# Interface edits in a nanobody against a VRR-NUC domain-containing protein

Target, a VRR-NUC domain-containing protein from Bacillota: MLEKELEGLLREETRRQGGRCFKWTSPGNTGVPDRIVILPKGKVGFVELKQAGKKPTRNQVLQLNRLLKLGCRVYLLDREVDIKEVLADIAKGGRPGARWKEQRL

Starting nanobody: QVQLQESGGGLVQAGGSLRLSCAASERIFRRYFIGWYRQAPGKEREFVATIIPSGYTYYADSVKGRFTISRDNAKNTVYLQMNSLKPEDTAVYYCAAIYYDDDDYTEYWGQGTQVTVSS

The predicted pose of the binder on its target:
Amino acid sequence: MLEKELEGLLREETRRQGGRCFKWTSPGNTGVPDRIVILPKGKVGFVELKQAGKKPTRNQVLQLNRLLKLGCRVYLLDREVDIKEVLADIAKGGRPGARWKEQRL
Amino acid sequence: QVQLQESGGGLVQAGGSLRLSCAASERIFRRYFIGWYRQAPGKEREFVATIIPSGYTYYADSVKGRFTISRDNAKNTVYLQMNSLKPEDTAVYYCAAIYYDDDDYTEYWGQGTQVTVSS
């Protein structure tokens, strides 16, 4: 599956759950996650998309870890089958639990 | 102006098959995610299947293995082949087309076609 296709499916499922999936850039901050997912009741997660088997760049890892240290929900998404679990985890809100460490860097 | 035109609904016995069609304008067909949703009486509308312009397909768990979504580029038409139908599949089926811009989306919905599966 191409990264663009995976992005489209993430956006589809986010929309179906009443949320928005925004493209995110931060000038001067190379490697920020591709997408900000916002679900109803202000549930926010940052999602880095990768084609299956691809790894984030060093700058992407640094930015993801900075967001994690600040208490944000952060995800690396490389399979369509994980989309619903990622969105369900975002919908929990608050600080992320230990359970989703396998989706982190 | 009609952007999506559905057809193919009807009455069928359990275990039977139906094929729904969604004819779209070339503009919609070429760029939009086109899919099927259904709503049974007293229930919320639920996702059934979607096909993206590249031809990739995605299904709700409740229909995976029984339903197949496909596209015919020559006719600008998306099909939903529904096999092994169950009474639980009884609903109004809606075709929807979703275009994703950078930050937003545009959606069109068909008027719906009734599918009734008798036991």

The site centres on the target's N-terminal helix, where Glu5, Arg11, Glu12, Arg15 and Arg16 surround Gly8 and Leu9, and extends to the helix bearing Glu80. Numbering is sequential, not by an antibody scheme. All structures and binding effects described here are computed, and none is measured experimentally. Each design is made from, and compared with, the best so far: the incumbent.

## R31D+I98G+Y99D+D101E

Binder Ile98 rests against target Arg15 and binder Asp101 makes a backbone hydrogen bond to target Arg11, while Arg31 and Tyr99 have no steady target partner. The design comes out far behind in the prediction. It has no reliable pose, so contacts cannot explain the loss.

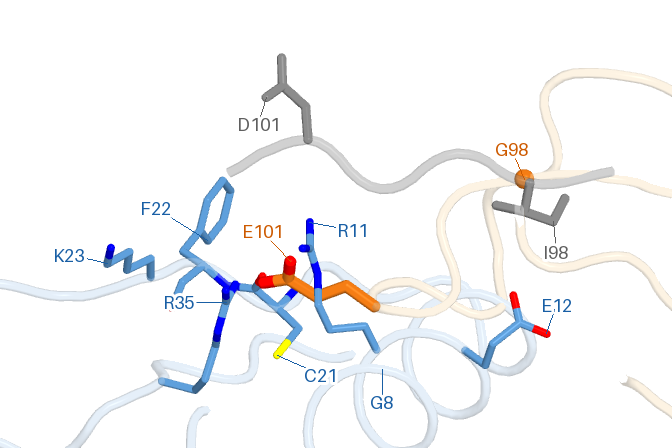
D101E and I98G overlaid on the incumbent's pose near target Arg11 and Glu12, with old side chains gray, new ones orange and target residues blue. The close-ups each come from a single predicted structure, whose polar contacts are dashed; some don't hold up in repeat predictions, and the text doesn't count them.

## Y99N+Y105H

In CDR3, Tyr105 lies against target Arg15, while binder Tyr99 makes no lasting contact. Predicted affinity is much lower. No dependable pose emerges, and either lost tyrosine could be responsible.

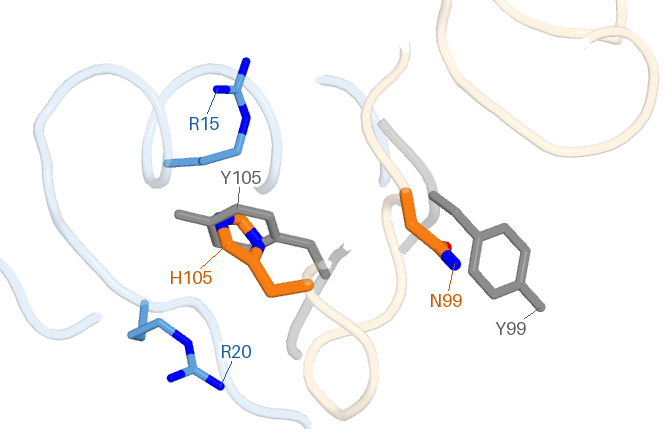
Y105H and Y99N overlaid on the incumbent's pose near target Arg15 and Arg20.

## Y105W

Binder Tyr105, which touches target Arg15, becomes tryptophan. The modelled interface improves, and this design becomes the incumbent. Trp105 reaches both Arg15 and Arg20 of the target, and binder Thr50 gains a hydrogen bond to target Glu12. The broader ring probably offers the arginines more packing surface.

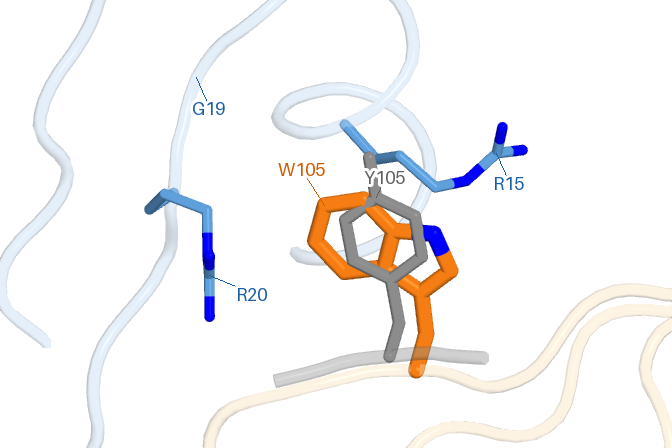
Y105W with target Arg15, Gly19 and Arg20.

## F33K+Y56K+Y58W+D103Q

Binder Phe33 covers target Gly8 and Glu12, Tyr56 meets target Met1, Leu9 and Glu80, Tyr58 meets target Glu80 and Lys84, and Asp103 contacts target Phe22 and Lys23. The design underperforms severely in silico. Its pose is uncertain; lysines may replace aromatic packing poorly, but no edit is isolated.

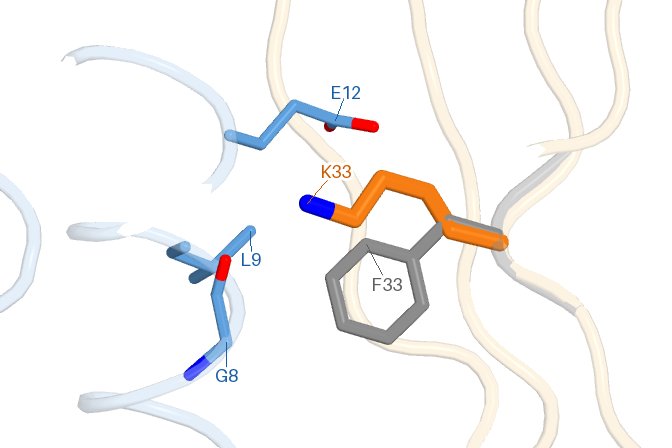
F33K overlaid on the incumbent's pose near target Gly8, Leu9 and Glu12.

## W105L

Leucine replaces binder Trp105, which spans target Arg15 and Arg20. Predicted affinity is lower. Leu105 keeps only Arg15, which binder Tyr37 and Ile98 release, and binder Thr50 loses its hydrogen bond. In this setting, leucine seems too small to span both arginines.

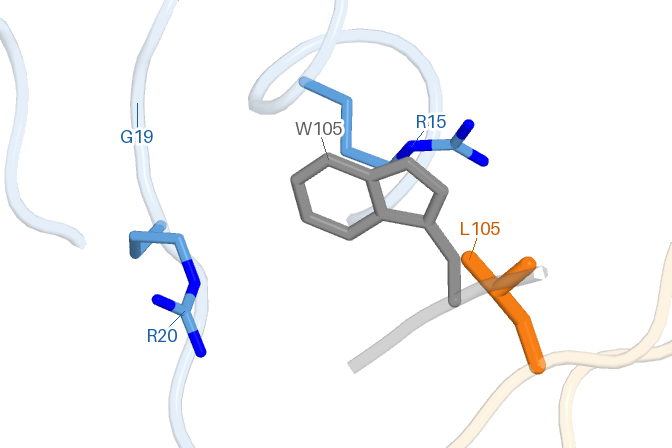
W105L with target Arg15, Gly19 and Arg20.

## E107Y

Glu107 in CDR3, now only grazing target Arg15, becomes tyrosine. The edit is predicted to be very harmful. Losing a negative charge near the target's arginines may matter, but there is no reliable pose to check this against.

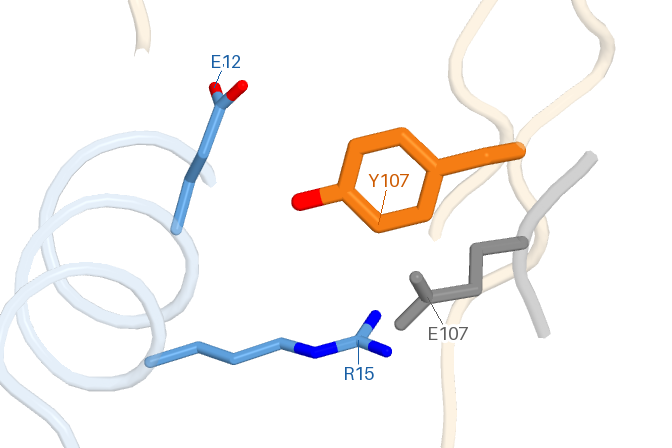
E107Y with target Glu12 and Arg15.

## W105D

Aspartate takes the place of binder Trp105 beside target Arg15 and Arg20. The design falls far behind in the prediction, with no trustworthy pose. A short acid apparently cannot replace the ring's packing, despite its complementary charge.

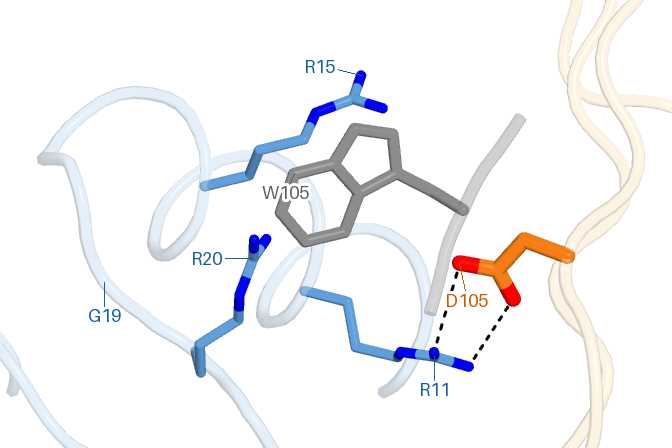
W105D with target Arg11, Arg15 and Arg20.

## Y56N+Y59V

In CDR2, Tyr56 contacts target Met1 and Leu9 and hydrogen-bonds to target Glu80, while Tyr59 brushes target Lys84. The modelled interface deteriorates. Binder Asn56 hydrogen-bonds to target Glu5 instead, and Val59 has no steady partner. The new bond probably does not repay the lost packing.

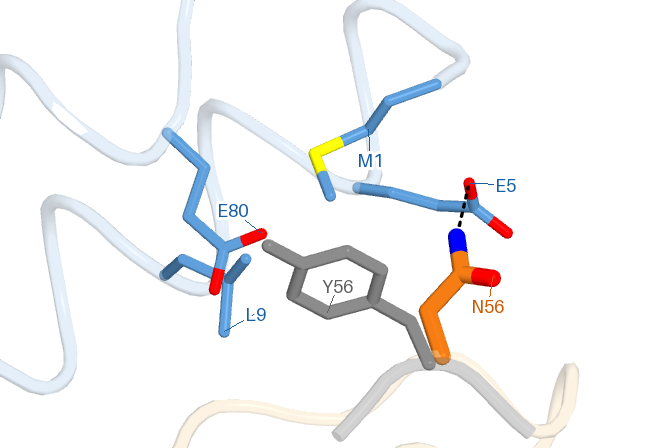
Y56N with target Met1, Glu5, Leu9 and Glu80.

## F33S+I52P+Y58I+D101M

Binder Phe33 touches target Gly8 and Glu12, Ile52 touches target Glu5, Tyr58 meets target Glu80 and Lys84, and the Asp101 backbone bonds to target Arg11. Predicted affinity is far lower. The pose is unresolved; proline may distort CDR2, though any of the edits could contribute.

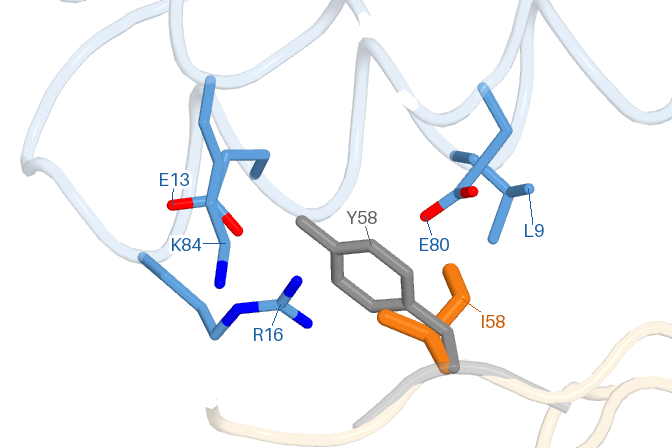
Y58I overlaid on the incumbent's pose near target Leu9, Glu13, Glu80 and Lys84.

## I52V+E107Y

Binder Ile52 sits against target Glu5, and Glu107 scarcely reaches target Arg15. The pair outperforms the incumbent in silico and is carried forward. Val52 contacts target Glu5 and Leu9, while Tyr107 hydrogen-bonds to target Glu12 and Arg15. Other contacts shift, leaving binder Trp105 against target Arg11, Glu12 and Arg15. Because E107Y alone is predicted to be very harmful, the smaller valine may permit a seating that accommodates the tyrosine.

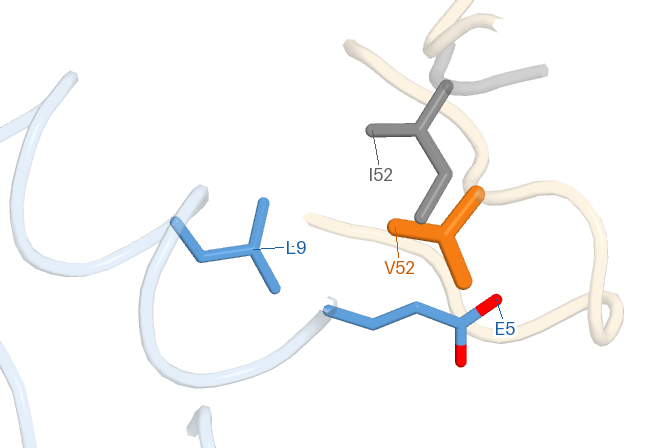
I52V with target Glu5 and Leu9.

## W105E

Binder Trp105, covering target Arg11, Glu12 and Arg15 and hydrogen-bonding to Glu12, becomes glutamate. The design comes out behind in the prediction. Glu105 forms salt bridges with both arginines but lies near target Glu12, and binder Tyr107 loses target Arg15. Reduced packing, perhaps with charge repulsion, seems to outweigh the salt bridges.

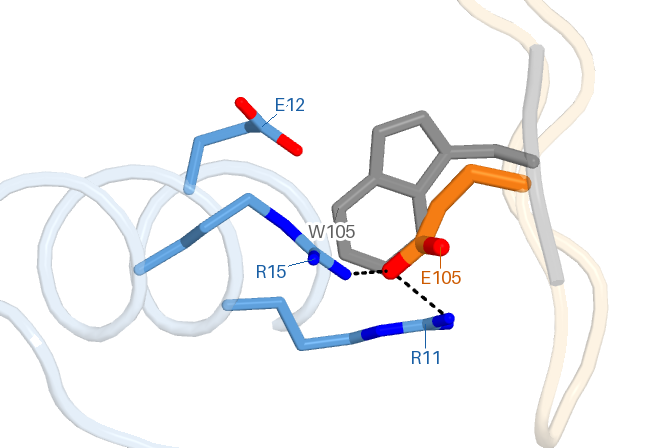
W105E with target Arg11, Glu12 and Arg15.

## Y56P+D101G

Binder Tyr56 lies against target Met1 and bonds to its backbone, while Asp101 forms a salt bridge with target Lys4. Together the edits are predicted to be harmful. Pro56 still touches Met1, and the Gly101 backbone bonds to target Arg11. The lost polar contacts or altered loop flexibility could be the cause.

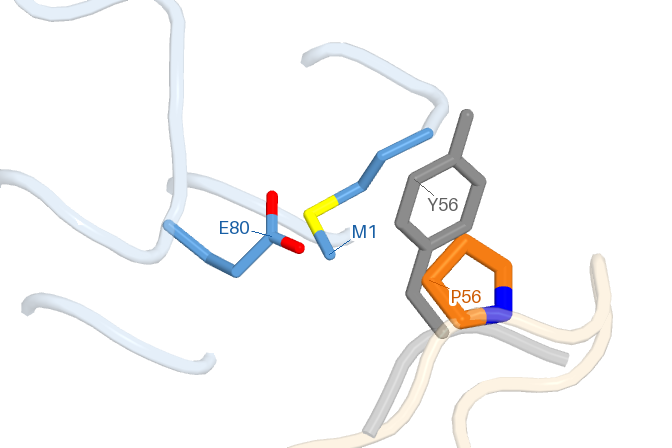
Y56P with target Met1 and Glu80.

## V52N+S54H

Binder Val52 contacts target Glu5 and Leu9, and Ser54 hydrogen-bonds to that glutamate through both backbone and side chain. The modelled interface deteriorates sharply, leaving no credible pose. This snug patch plausibly needs a nonpolar residue beside a small hydrogen-bond donor.

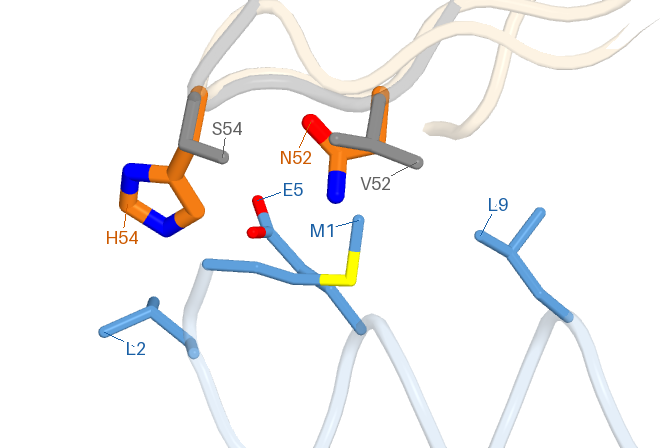
V52N and S54H overlaid on the incumbent's pose near target Met1, Glu5 and Leu9.

## D103W+W105E

Binder Asp103 forms salt bridges with target Arg11 and Arg35, and Trp105 covers target Arg11, Glu12 and Arg15. The design underperforms in silico. Trp103 touches target Lys23, Glu105 pairs with target Arg11 and Arg15, and binder Tyr58 and Tyr59 release target Lys84. A ring at 103 apparently does not make up for the one removed at 105.

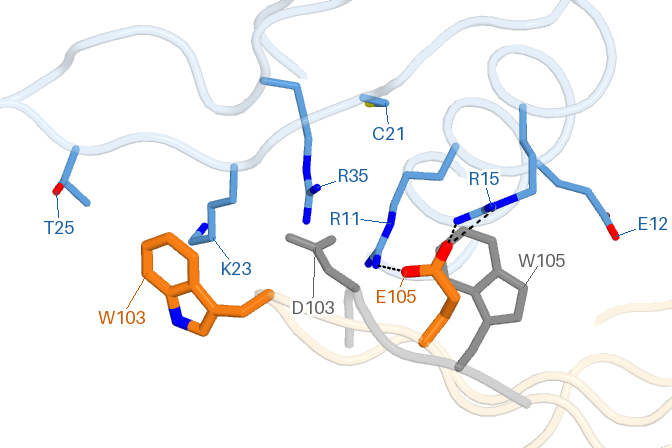
W105E and D103W with target Arg11, Arg15, Lys23 and Arg35.

## F33S+Y56S+I98V+W105L

Binder Phe33 covers target Glu5, Gly8 and Leu9, Tyr56 holds target Met1, Ile98 grazes target Glu12, and Trp105 spans target Arg11, Glu12 and Arg15. Predicted affinity is higher, and all four edits pass into the incumbent.

Binder Ser33 has no steady contact, Ser56 and Val98 keep their predecessors' partners, and Leu105 lies against target Arg11 and Glu12. Binder Tyr100 gains a hydrogen bond to target Glu12 and Tyr37 one to target Arg16, while Tyr107 releases target Arg15. Smaller side chains may let neighbouring tyrosines settle closer. No single edit can be credited, and the earlier loss with W105L alone suggests that context matters.

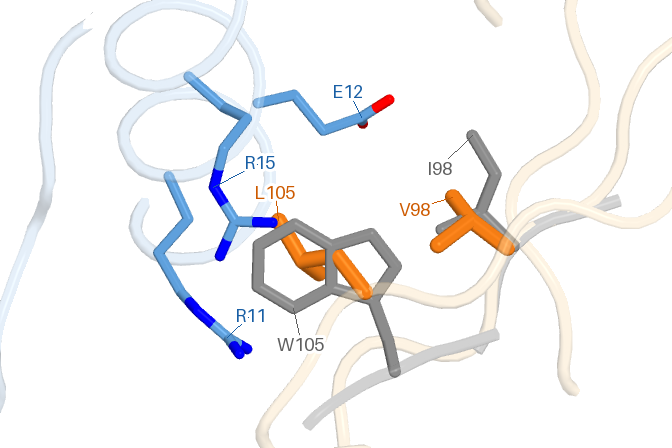
W105L and I98V with target Arg11, Glu12 and Arg15.

## Y107E

Binder Tyr107, which rests on and hydrogen-bonds to target Glu12, reverts to glutamate. The prediction puts this design behind. Glu107 forms a salt bridge with target Arg15, but binder Asp103 and Leu105 lose target Arg11. With Val52 present, tyrosine appears to position CDR3 better.

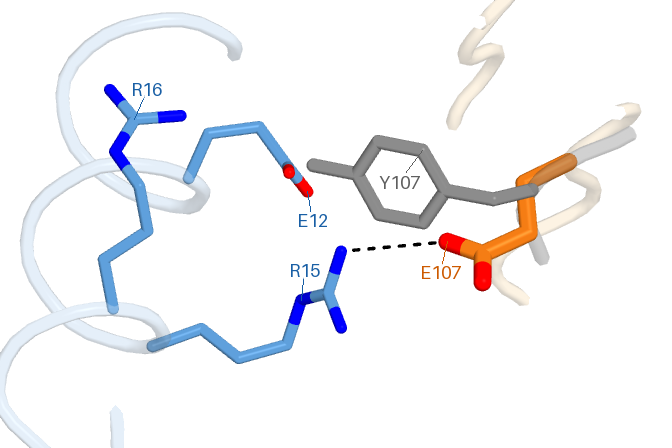
Y107E with target Glu12, Arg15 and Arg16.

## F33S+I52V+Y56S+I98V+Y105L+E107Y: the accumulated edits

The best design overall comes out far ahead of the start in the prediction: QVQLQESGGGLVQAGGSLRLSCAASERIFRRYSIGWYRQAPGKEREFVATIVPSGSTYYADSVKGRFTISRDNAKNTVYLQMNSLKPEDTAVYYCAAVYYDDDDLTYYWGQGTQVTVSS

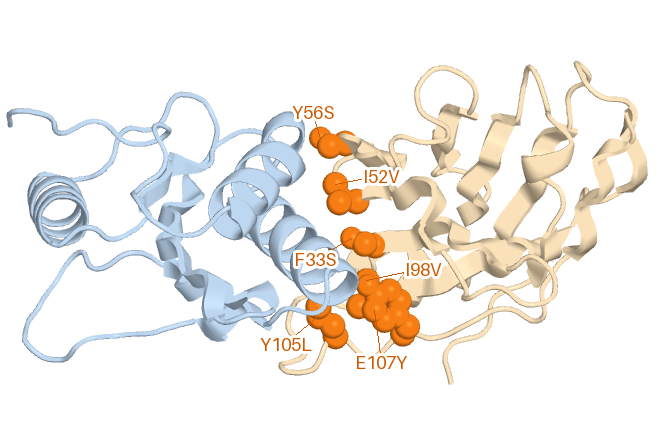
The whole final complex, with the target pale blue, the binder pale orange and side chains that differ from the start as orange spheres.

## What the target wants from a binder

In CDR2, the predictions favor a compact nonpolar Val52 against target Glu5 and Leu9, a small donor, Ser54, for that glutamate, and an aromatic Tyr58 bridging the two helices. In CDR3, they favor Tyr100 and, alongside Val52, Tyr107 hydrogen-bonding to target Glu12, while the loop backbone holds target Arg11. Binder position 105 suits a hydrophobic side chain: tryptophan, or leucine when 33, 56 and 98 also shrink. At the edges, binder Asp101 and Asp61 pair with target Lys4 and Lys84, respectively, and framework Tyr37 and Phe47 meet target Arg16.

The predictions disfavor acids at binder position 105, even when they form salt bridges. Less certainly, because these edits come in groups, they disfavor lysine at 33 or 56, proline or asparagine at 52 or 56, histidine at 54, and replacing Tyr58, Tyr99 or Asp101.